# Nanobody design against Coil containing protein

The target is Coil containing protein, possibly a single domain of it: MTPEQKHLEDKLMGVDRNWRGTATNCLYSLESMMRLLDNGVSEYVLKCQVHNMMAWGLGHNAQQAVALAYSMLHNDGTSIPMVRECLVRAISQQKQYIHTLTKED

The starting nanobody, numbered sequentially along its chain, is: QVQLQESGGGLVQAGGSLRLSCAVSGSISSLKAMDWYRQAPGKQRELVASLLQNGDTLYADSVKGRFTITRDNAKNTVYLQMNSLKPEDTAVYYCHALKLDRGGGYRIDQYWGQGTQVTVSS

A model of the two together, with the target as the first chain:
């Protein structure tokens, strides 16, 4: 079940959940990780941060990009430029997801 | 359990082309990403190309414009079309897949093929 589907289920069932706030916190976490990466923090720190970003607040498309970054950081020969590309995509996709939540409210 | 099997490797002259295939034993549409990695002798394994569940692609700078990753959902197969091959493309190429585990959260399961050798002669 995608986060978008879960959001719709909650609305139909009358569940009061701060979906926009949660999605926005995920965006801030992605942007924070981008700053860490650009400041040259260790691969270990990046591994820890990317692990913690897999949450319901990430839209479906952002989850895919974060999962790929996670995989690269946990395999041999990490390509920092490619991890960065994944984060750029995830940030763009998360902004689009947040827009859908704002527009529906 | 996802199983991956590569094929299509071999010896090719520089400037030539080769297409690798990766047969998937599970539903390809449930995977978050299908990837190709490569490992040259004495080097660390590196990501070459990725195909995300939504169709987006990502390529290492060293292969952009030369390699293309695609999938055929009906055949449960992922391809890597490699054009304008260079000796530095010589490596064992591995198919790789990512799946989100449903059990209690966002665990990421990874699956690897056994690899196929690509040798580019000058």
């Amino acid at each position: 079940m995608t986060p978008e589907q879960k959001h719709l289920e909650d609305k139909l069932m009358g569940v009061d959940r701060n979906w926009r706030g949660t999605a926005t916190n995920c965006l801030y976490s992605l942007e924070s990780m981008m700053r860490l990466l650009d400041n040259g923090v260790s691969e270990y720190v990046l591994k820890c941060q990317v692990h913690n970003m897999m949450a319901w607040g990430l839209g479906h498309n952002a989850q895919q990009a974060v999962a790929l970054a996670y995989s690269m950081l946990h395999n041999d020969g990490t390509s920092i430029p490619m991890v960065r590309e994944c984060l750029v995509r995830a940030i763009s996709q998360q902004k689009q997801y947040i827009h859908t939540l704002t527009k529906e409210d | 359990q996802v199983q991956l099997q590569e094929s299509g490797g071999g010896l090719v002259q520089a400037g030539g082309s080769l297409r690798l295939s990766c047969a998937v034993s599970g539903s390809i549409s449930s995977l978050k990403a299908m990837d190709w990695y490569r490992q040259a002798p004495g080097k660390q394994r590196e990501l070459v190309a990725s195909l995300l569940q939504n169709g987006d692609t990502l390529y290492a700078d060293s292969v952009k414009g030369r390699f293309t990753i695609t999938r055929d959902n009906a055949k449960n197969t992922v391809y890597l079309q490699m054009n304008s091959l260079k000796p530095e493309d010589t490596a064992v190429y591995y198919c790789h897949a990512l799946k989100l585990d449903r059990g209690g959260g966002y665990r990421i399961d990874q699956y690897w093929g056994q690899g196929t050798q690509v040798t580019v002669s000058s």

All structures and outcomes here are a model's predictions and have not been measured.

## p.Asn54Ser, p.Tyr106Arg, p.Ile108Val and p.Gln110Glu

Binding is evaluated for these four changes together, and they are predicted to hurt it severely. The mutant has no reliable placement on the target. In the starting design, Asn54 in CDR2 hydrogen-bonds to target Asn61 and Gln64. In CDR3, Tyr106 lies against target Met54, Ala55 and Trp56, Ile108 against target Ala67 and Tyr70, and Gln110 hydrogen-bonds to target Ser71 and Asn75. No single change can be blamed, and the starting design remains the running best.

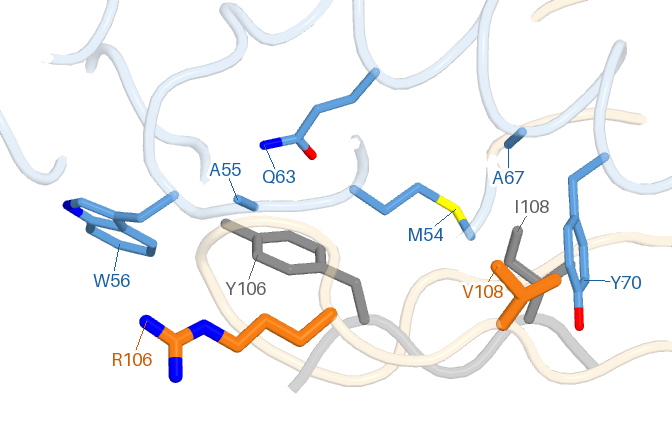
Binder p.Tyr106Arg and p.Ile108Val near target Met54, Trp56, Ala67 and Tyr70, with old side chains gray, new ones orange and target residues blue. The close-ups each come from a single predicted structure, whose polar contacts are dashed; the description keeps to bonds found in a majority of the models.

## p.Tyr106Met

When p.Tyr106Met is introduced, the modelled complex is tighter. Methionine keeps the tyrosine's contacts with target Met54, Ala55 and Trp56 and also reaches target Gln63. Its flexible, nonpolar chain probably adapts well to this largely hydrophobic loop. The mutant becomes the running best.

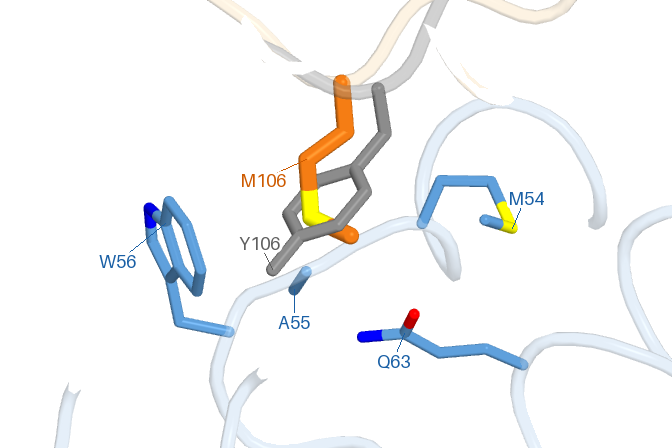
Binder p.Tyr106Met beside target Met54, Ala55, Trp56 and Gln63.

## p.Leu52Ile

p.Leu52Ile is predicted to weaken binding sharply. Leu52, in CDR2, rests against Gln64 and Leu68 on a target helix, and with isoleucine the model finds no convincing complex. The two residues have the same size and similar hydrophobicity, so shape is the likely problem, as isoleucine branches closer to the backbone. Leu52 stays.

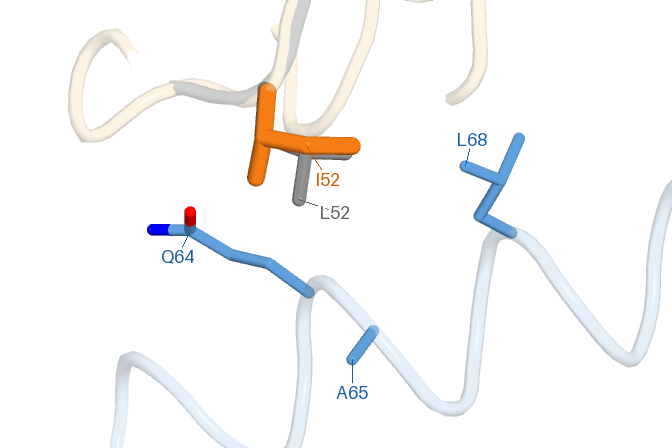
Binder p.Leu52Ile, laid onto the earlier design's pose, near target Gln64, Ala65 and Leu68.

## p.His96Tyr and p.Gln110Leu

Tested as a pair, p.His96Tyr and p.Gln110Leu do great harm to predicted binding. In the running best, CDR3's His96 only grazes target Ser71 and Asn75, while Gln110 hydrogen-bonds to both. Leucine cannot make those bonds and tyrosine adds bulk beside them, either of which might explain why the mutant cannot be placed reliably. Neither change is kept.

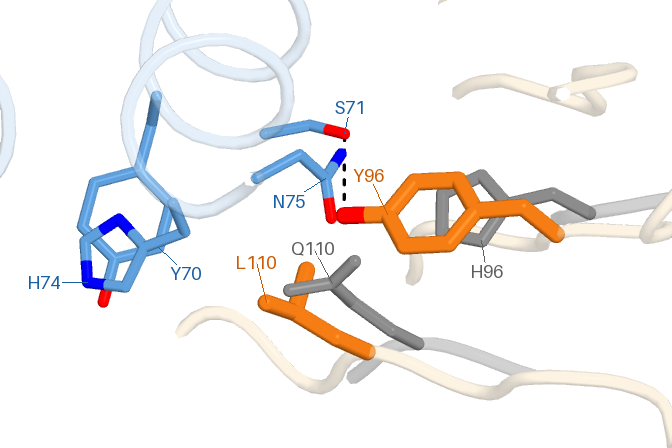
Binder p.His96Tyr and p.Gln110Leu near target Tyr70, Ser71, His74 and Asn75.

## p.Met106Arg

With p.Met106Arg, the complex is expected to be weaker. Arginine gives up the methionine's contacts with target Met54, Ala55, Trp56 and Gln63 and merely brushes target His51. A new hydrogen bond from binder Gln53 to target His60 does not make up for this. The nonpolar patch appears to be a poor home for a charged group, and Met106 is retained.

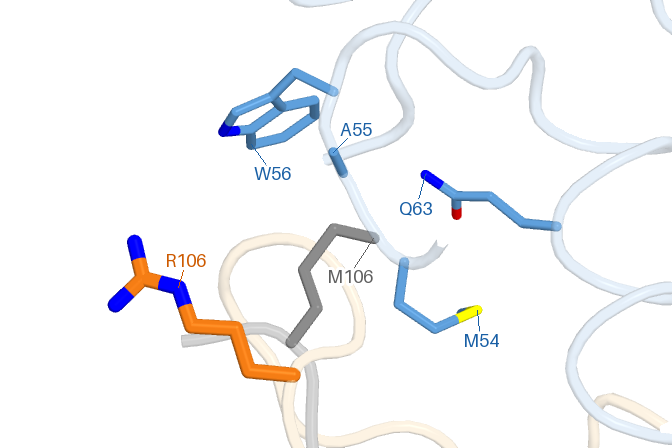
Binder p.Met106Arg with target Met54, Ala55, Trp56 and Gln63.

## p.Leu98Ile and p.Arg102Tyr

Together, p.Leu98Ile and p.Arg102Tyr improve predicted binding. Both lie in CDR3. Ile98 meets target Ala67, Leu68 and Ser71 just as leucine does. Arg102 hydrogen-bonds to target Gln63 and the backbone of target Met1, whereas tyrosine keeps the Gln63 bond and lays its ring against target Met1 and Trp56. Binder Asn54 loses its packing with target Asn61.

The added aromatic contact is a plausible source of the gain, but neither change is tested alone. Both enter the running best.

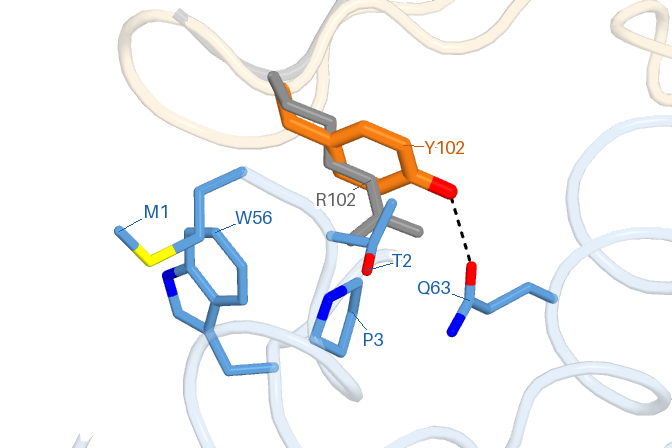
Binder p.Arg102Tyr among target Met1, Thr2, Pro3, Trp56 and Gln63.

## p.Ile108Val

Evaluated on its own, p.Ile108Val helps binding in the model. Ile108 touches target Met54, Ala67 and Tyr70, and the shorter valine keeps Met54 and Tyr70 while letting go of Ala67. The contacts do not explain the gain, though a smaller side chain may ease crowding. Val108 is carried forward. Its presence in the first mutant shows how a group of changes can conceal a useful one.

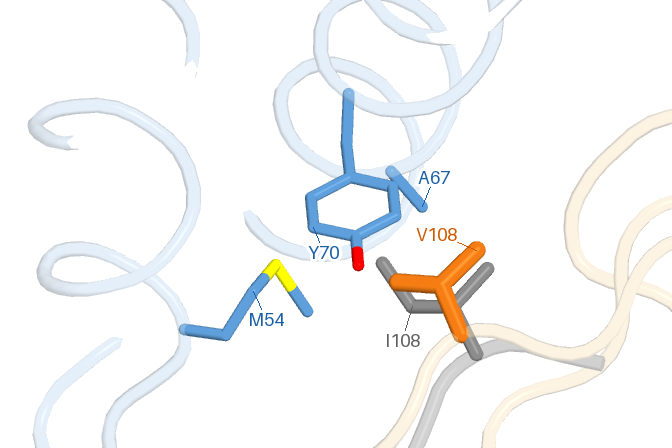
Binder p.Ile108Val beside target Met54, Ala67 and Tyr70.

## p.Ile98Pro

Introducing p.Ile98Pro makes the predicted complex far weaker. Ile98 covers target Ala67, Leu68 and Ser71, and the proline mutant has no dependable binding orientation. Proline offers less reach, lacks a backbone NH and restricts the chain, so it may distort the base of CDR3 as well as thinning the packing. The running best keeps Ile98.

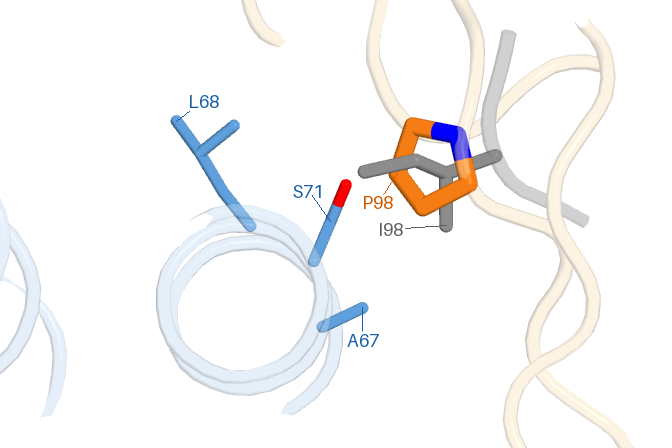
Binder p.Ile98Pro facing target Ala67, Leu68 and Ser71.

## p.Tyr59Leu

p.Tyr59Leu has essentially no effect on predicted binding. At this CDR2 position, tyrosine and leucine alike make only glancing contact with target Met82, so there is probably little to gain or lose. The change is not adopted.

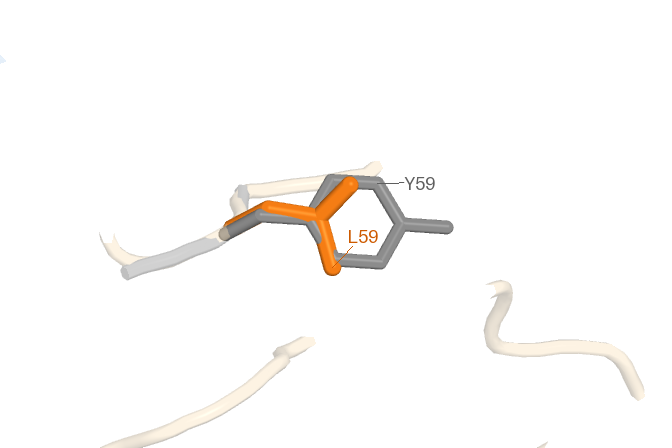
Binder p.Tyr59Leu, with no target residue close enough to be drawn.

## p.Leu52Phe, p.Tyr59Leu, p.Leu100Asn and p.Val108His

Assessed together, these four changes badly hurt predicted binding. The model cannot settle on a complex. Phenylalanine enlarges the residue against target Gln64 and Leu68. Asparagine makes CDR3's Leu100 polar where it meets target Met54 and Gln63, and histidine puts a polar ring where Val108 meets target Met54 and Tyr70. Since p.Tyr59Leu is neutral alone, suspicion falls on the other three, which cannot be separated. The running best is unchanged.

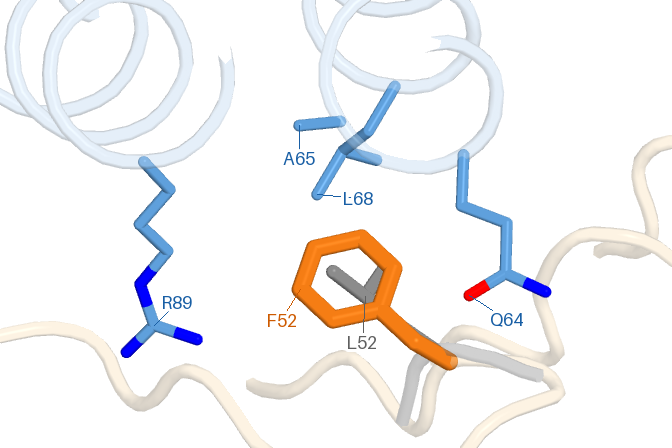
Binder p.Leu52Phe near target Gln64, Ala65, Leu68 and Arg89.

## p.Thr57Gln

When p.Thr57Gln is introduced, the modelled complex is about as tight as before. This CDR2 residue hydrogen-bonds to target Arg89 through its backbone, which glutamine does too, and that may be why the swap matters little. Nearby, binder Asp56 gains a salt bridge with Arg89, and binder Leu58 trades contact with target Met82 for target Leu68. The running best keeps Thr57.

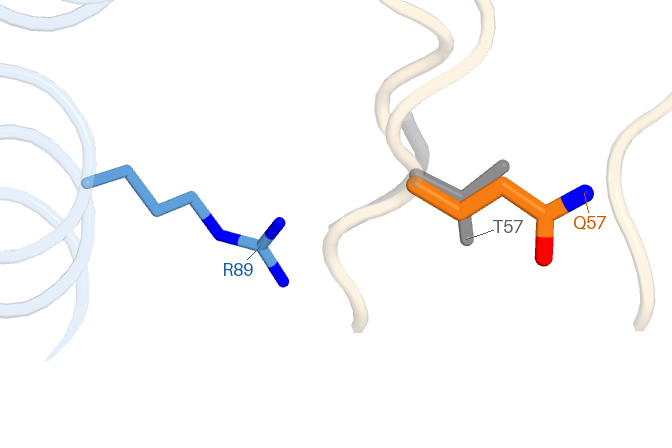
Binder p.Thr57Gln beside target Arg89.

## p.Ser50Asn

p.Ser50Asn weakens computed binding. Both residues contact target Leu68 from CDR2, but the larger polar amide may fit less comfortably against that hydrocarbon side chain. Other contacts shift too. Binder Gln53 exchanges a hydrogen bond to target His60 for one to target Gln64, binder Lys32 leaves Gln64, and binder Val108 gains target Ala67. Ser50 stays.

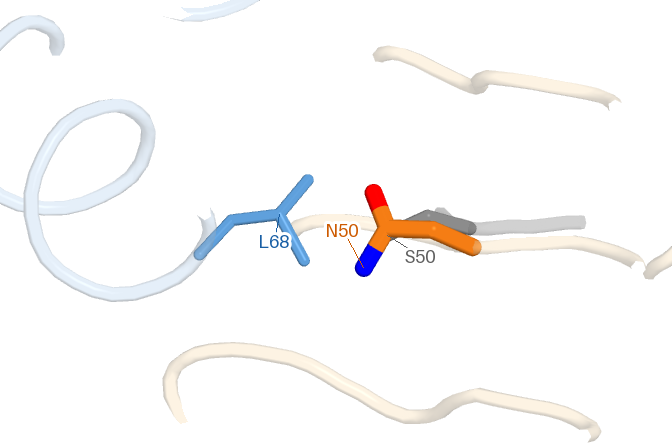
Binder p.Ser50Asn next to target Leu68.

## p.Leu52Tyr

Binding is evaluated for p.Leu52Tyr, which is predicted to hurt it greatly. Leucine's fit against target Gln64 and Leu68 gives way to a complex with no trustworthy arrangement. Taken with the isoleucine mutant, this suggests a site that accommodates neither early branching nor an aromatic ring. The running best retains leucine.

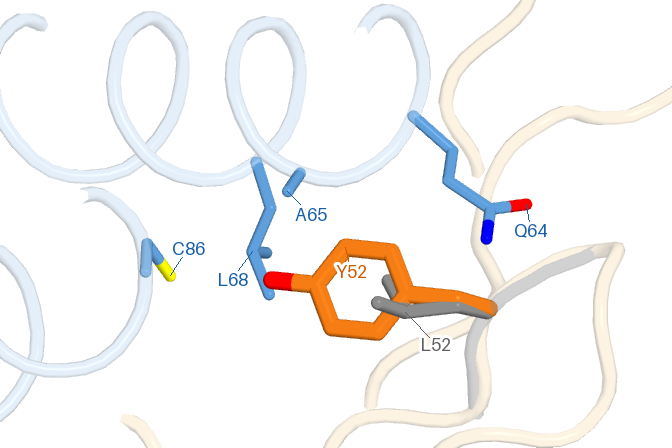
Binder p.Leu52Tyr, laid onto the earlier design's pose, near target Gln64, Ala65, Leu68 and Cys86.

## p.Asp35Asn, p.Gln53Leu, p.Leu58His and p.Val108Tyr

With these four changes, the complex is expected to be much weaker. In the running best, Asp35 in CDR1 only skims target Leu68, Gln53 hydrogen-bonds to target His60 and Gln64, and Leu58 lies against target Met82 and Glu85. The mutant removes the polar side chain at 53, makes 58 more polar and puts a large ring at 108, facing target Met54 and Tyr70. It yields no credible complex, so the cause stays open, and all four changes are dropped.

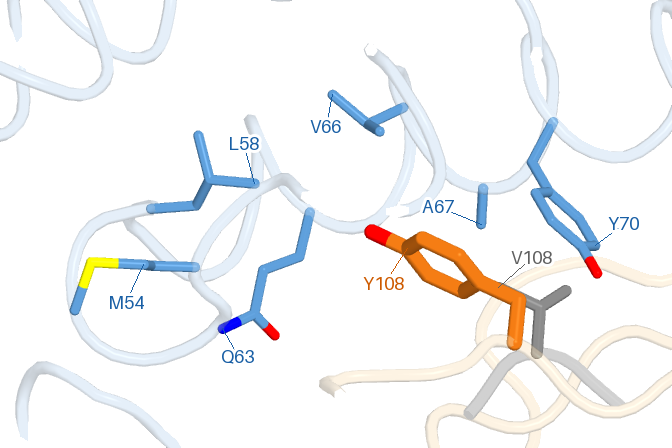
Binder p.Val108Tyr among target Met54, Leu58, Gln63, Val66, Ala67 and Tyr70.

## p.Ile98Tyr

p.Ile98Tyr greatly weakens predicted binding. The mutant has no well-defined position on the target. Leucine and isoleucine both fit against target Ala67, Leu68 and Ser71, so a long, rigid ring is probably too much for the space next to this helix. Ile98 remains.

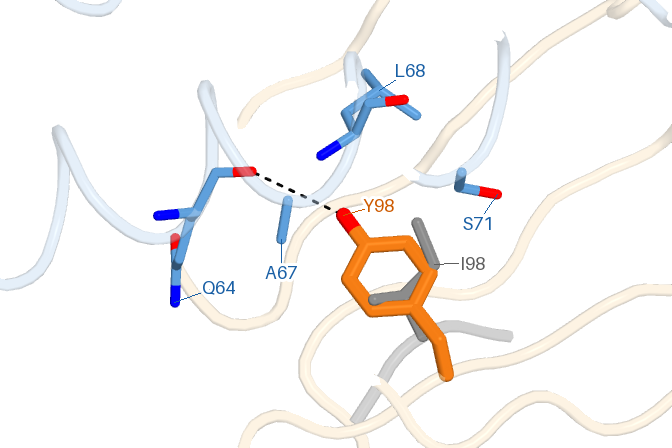
Binder p.Ile98Tyr facing target Gln64, Ala67, Leu68 and Ser71.

## p.Lys32His

The evaluation of p.Lys32His predicts that it hurts binding. This CDR1 residue touches target Gln64 before and after the change. However, binder Leu52 and Asn54 lose their packing with Gln64, and Asn54 loses its hydrogen bond to target Asn61. The ring may unsettle CDR2 by more than is recovered through new hydrogen bonds (binder Gln53 to target Gln64, binder Tyr102 to target His60) and binder Leu100 reaching target Ala67. The change is not kept.

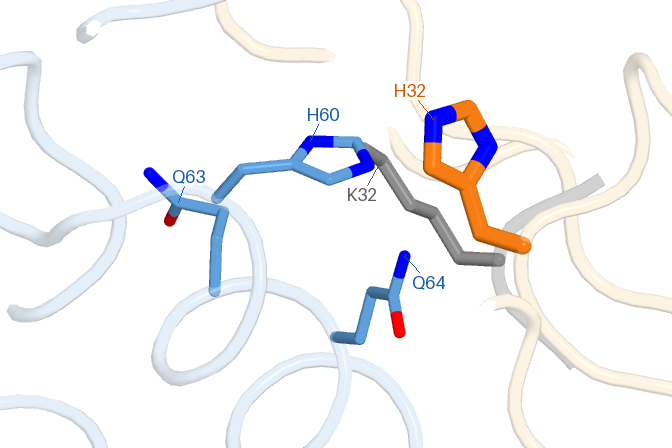
Binder p.Lys32His near target His60, Gln63 and Gln64.

## p.Lys32Asp, p.Asp35Ser, p.Thr57Gln and p.Met106Tyr

When these four changes are introduced, the predicted complex is tighter. Asp32 adds a hydrogen bond to target Gln64, which lysine only touches. Ser35 remains marginal to target Leu68, and Gln57 keeps the backbone bond to target Arg89. Tyr106 preserves packing with target Met54 and Ala55, bonds through its own backbone to target His51, and hydrogen-bonds to the backbone of target Trp56.

Elsewhere, binder Ala33, Tyr37 and Leu52 gain contact with target Leu68, Asn75 and Ala65, respectively. Binder Gln53 loses hydrogen bonds to target His60 and Gln64, and binder Asn54 loses its bond to target Asn61.

No one change can take the credit. Alone, p.Thr57Gln is neutral, and methionine beats tyrosine at 106 in the starting design, so the value of either may depend on its surroundings. All four pass into the running best.

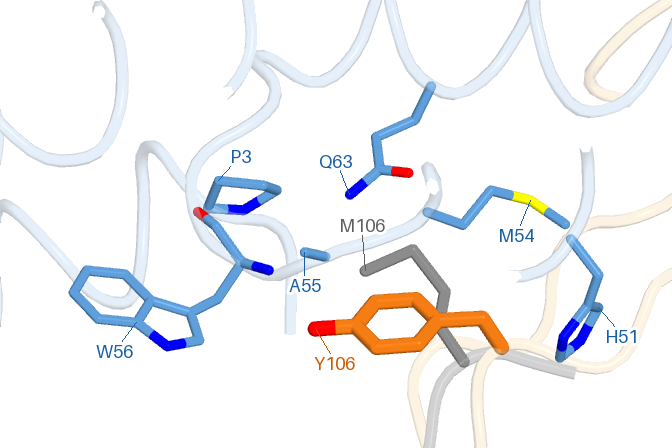
Binder p.Met106Tyr with target His51, Met54, Ala55 and Trp56.

## p.Gln57Trp and p.Ile98Trp

p.Gln57Trp and p.Ile98Trp together weaken predicted binding by a wide margin. Trp57 retains the backbone bond to target Arg89, and Trp98 adds target Gln64 to the isoleucine's contacts with Ala67 and Leu68. New hydrogen bonds form from binder Asp32, Tyr37 and Asn54, but binder Ala33 and Leu52 both lose target Leu68, and Leu52 also loses target Ala65.

The large ring at 98 may wedge the surfaces apart, in keeping with the tyrosine mutant, although Trp57 could contribute. Neither change is carried forward.

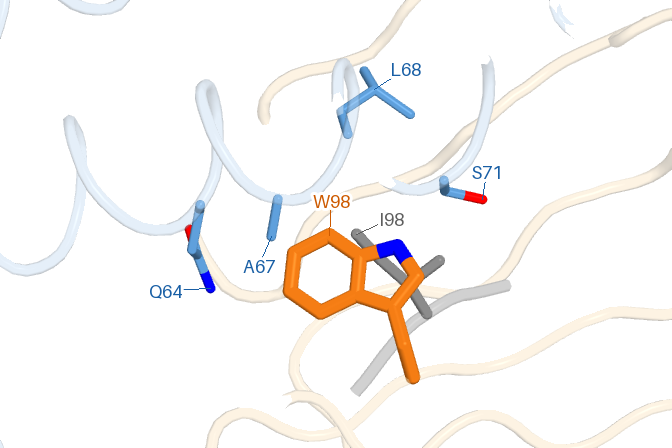
Binder p.Ile98Trp against target Gln64, Ala67, Leu68 and Ser71.

## p.Gly105Asp

Binding is evaluated for p.Gly105Asp, which neither helps nor hurts it appreciably in the model. Both glycine and aspartate at this CDR3 position sit at the fringe of target His51, so the added charge seems to find no close partner. The running best keeps Gly105.

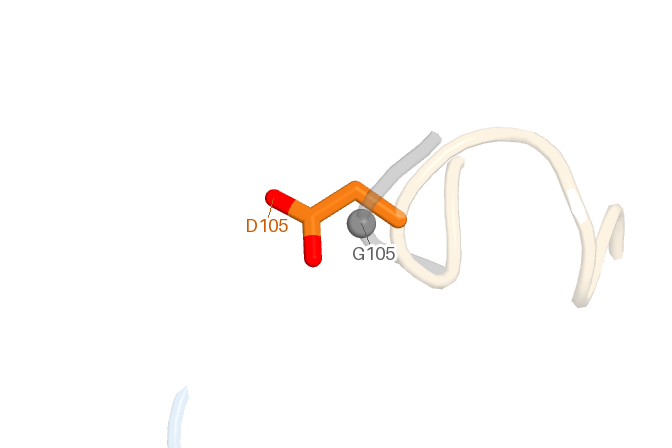
Binder p.Gly105Asp, with no target residue near enough to be drawn.

## The best design

The best design overall carries p.Lys32Asp, p.Asp35Ser, p.Thr57Gln, p.Leu98Ile, p.Arg102Tyr and p.Ile108Val, with position 106 back at its original tyrosine. It is predicted to bind far better than the starting design, and its interface is modelled with confidence.

Its sequence is: QVQLQESGGGLVQAGGSLRLSCAVSGSISSLDAMSWYRQAPGKQRELVASLLQNGDQLYADSVKGRFTITRDNAKNTVYLQMNSLKPEDTAVYYCHAIKLDYGGGYRVDQYWGQGTQVTVSS

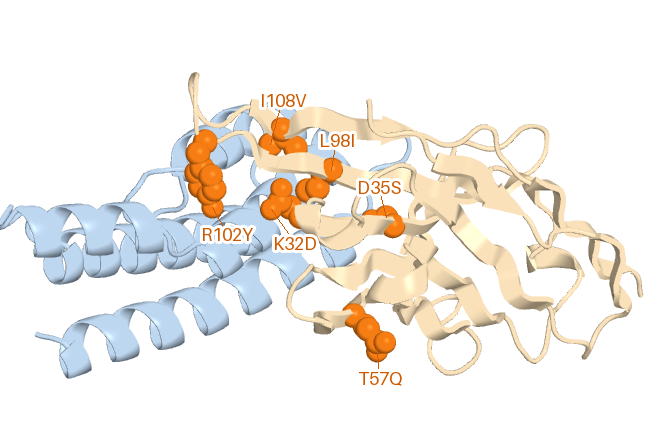
The whole final complex, with the target pale blue, the binder pale orange and side chains that differ from the start as orange spheres.

## What the target wants from a binder

The predictions favor close-fitting, modestly sized side chains against the target helix that carries Gln64, Ala67 and Leu68. That means leucine at binder position 52, leucine or isoleucine at 98, and serine over asparagine at 50. At 108, facing target Met54, Ala67 and Tyr70, valine is preferred to isoleucine.

Larger residues are accommodated around the target's Met54 to Trp56 loop and its N-terminus. The predictions favor methionine or tyrosine at binder position 106. The best design also has tyrosine at 102, lying against target Thr2, Pro3, His60 and Gln63, though that change is never isolated.

Polar contacts surround this packing. Binder Asp32 and Gln53 hydrogen-bond to target Gln64, and binder Tyr37 and Gln110 to target Asn75. The backbone at binder position 57 bonds to target Arg89, and binder Lys64 forms a salt bridge with target Glu85. Binder Leu47 covers target Met72 and Met82, with binder Leu58 against target Glu85, Cys86 and Arg89. These contacts look worth preserving, but their individual value is not established. The swaps tried alone at binder positions 57, 59 and 105 make little predicted difference.

The predictions disfavor isoleucine or aromatic rings at binder position 52, proline or aromatic rings at 98, histidine at 32 and arginine at 106. Rings at 108 and replacements for Gln110 are also suspect, although they appear only alongside other changes.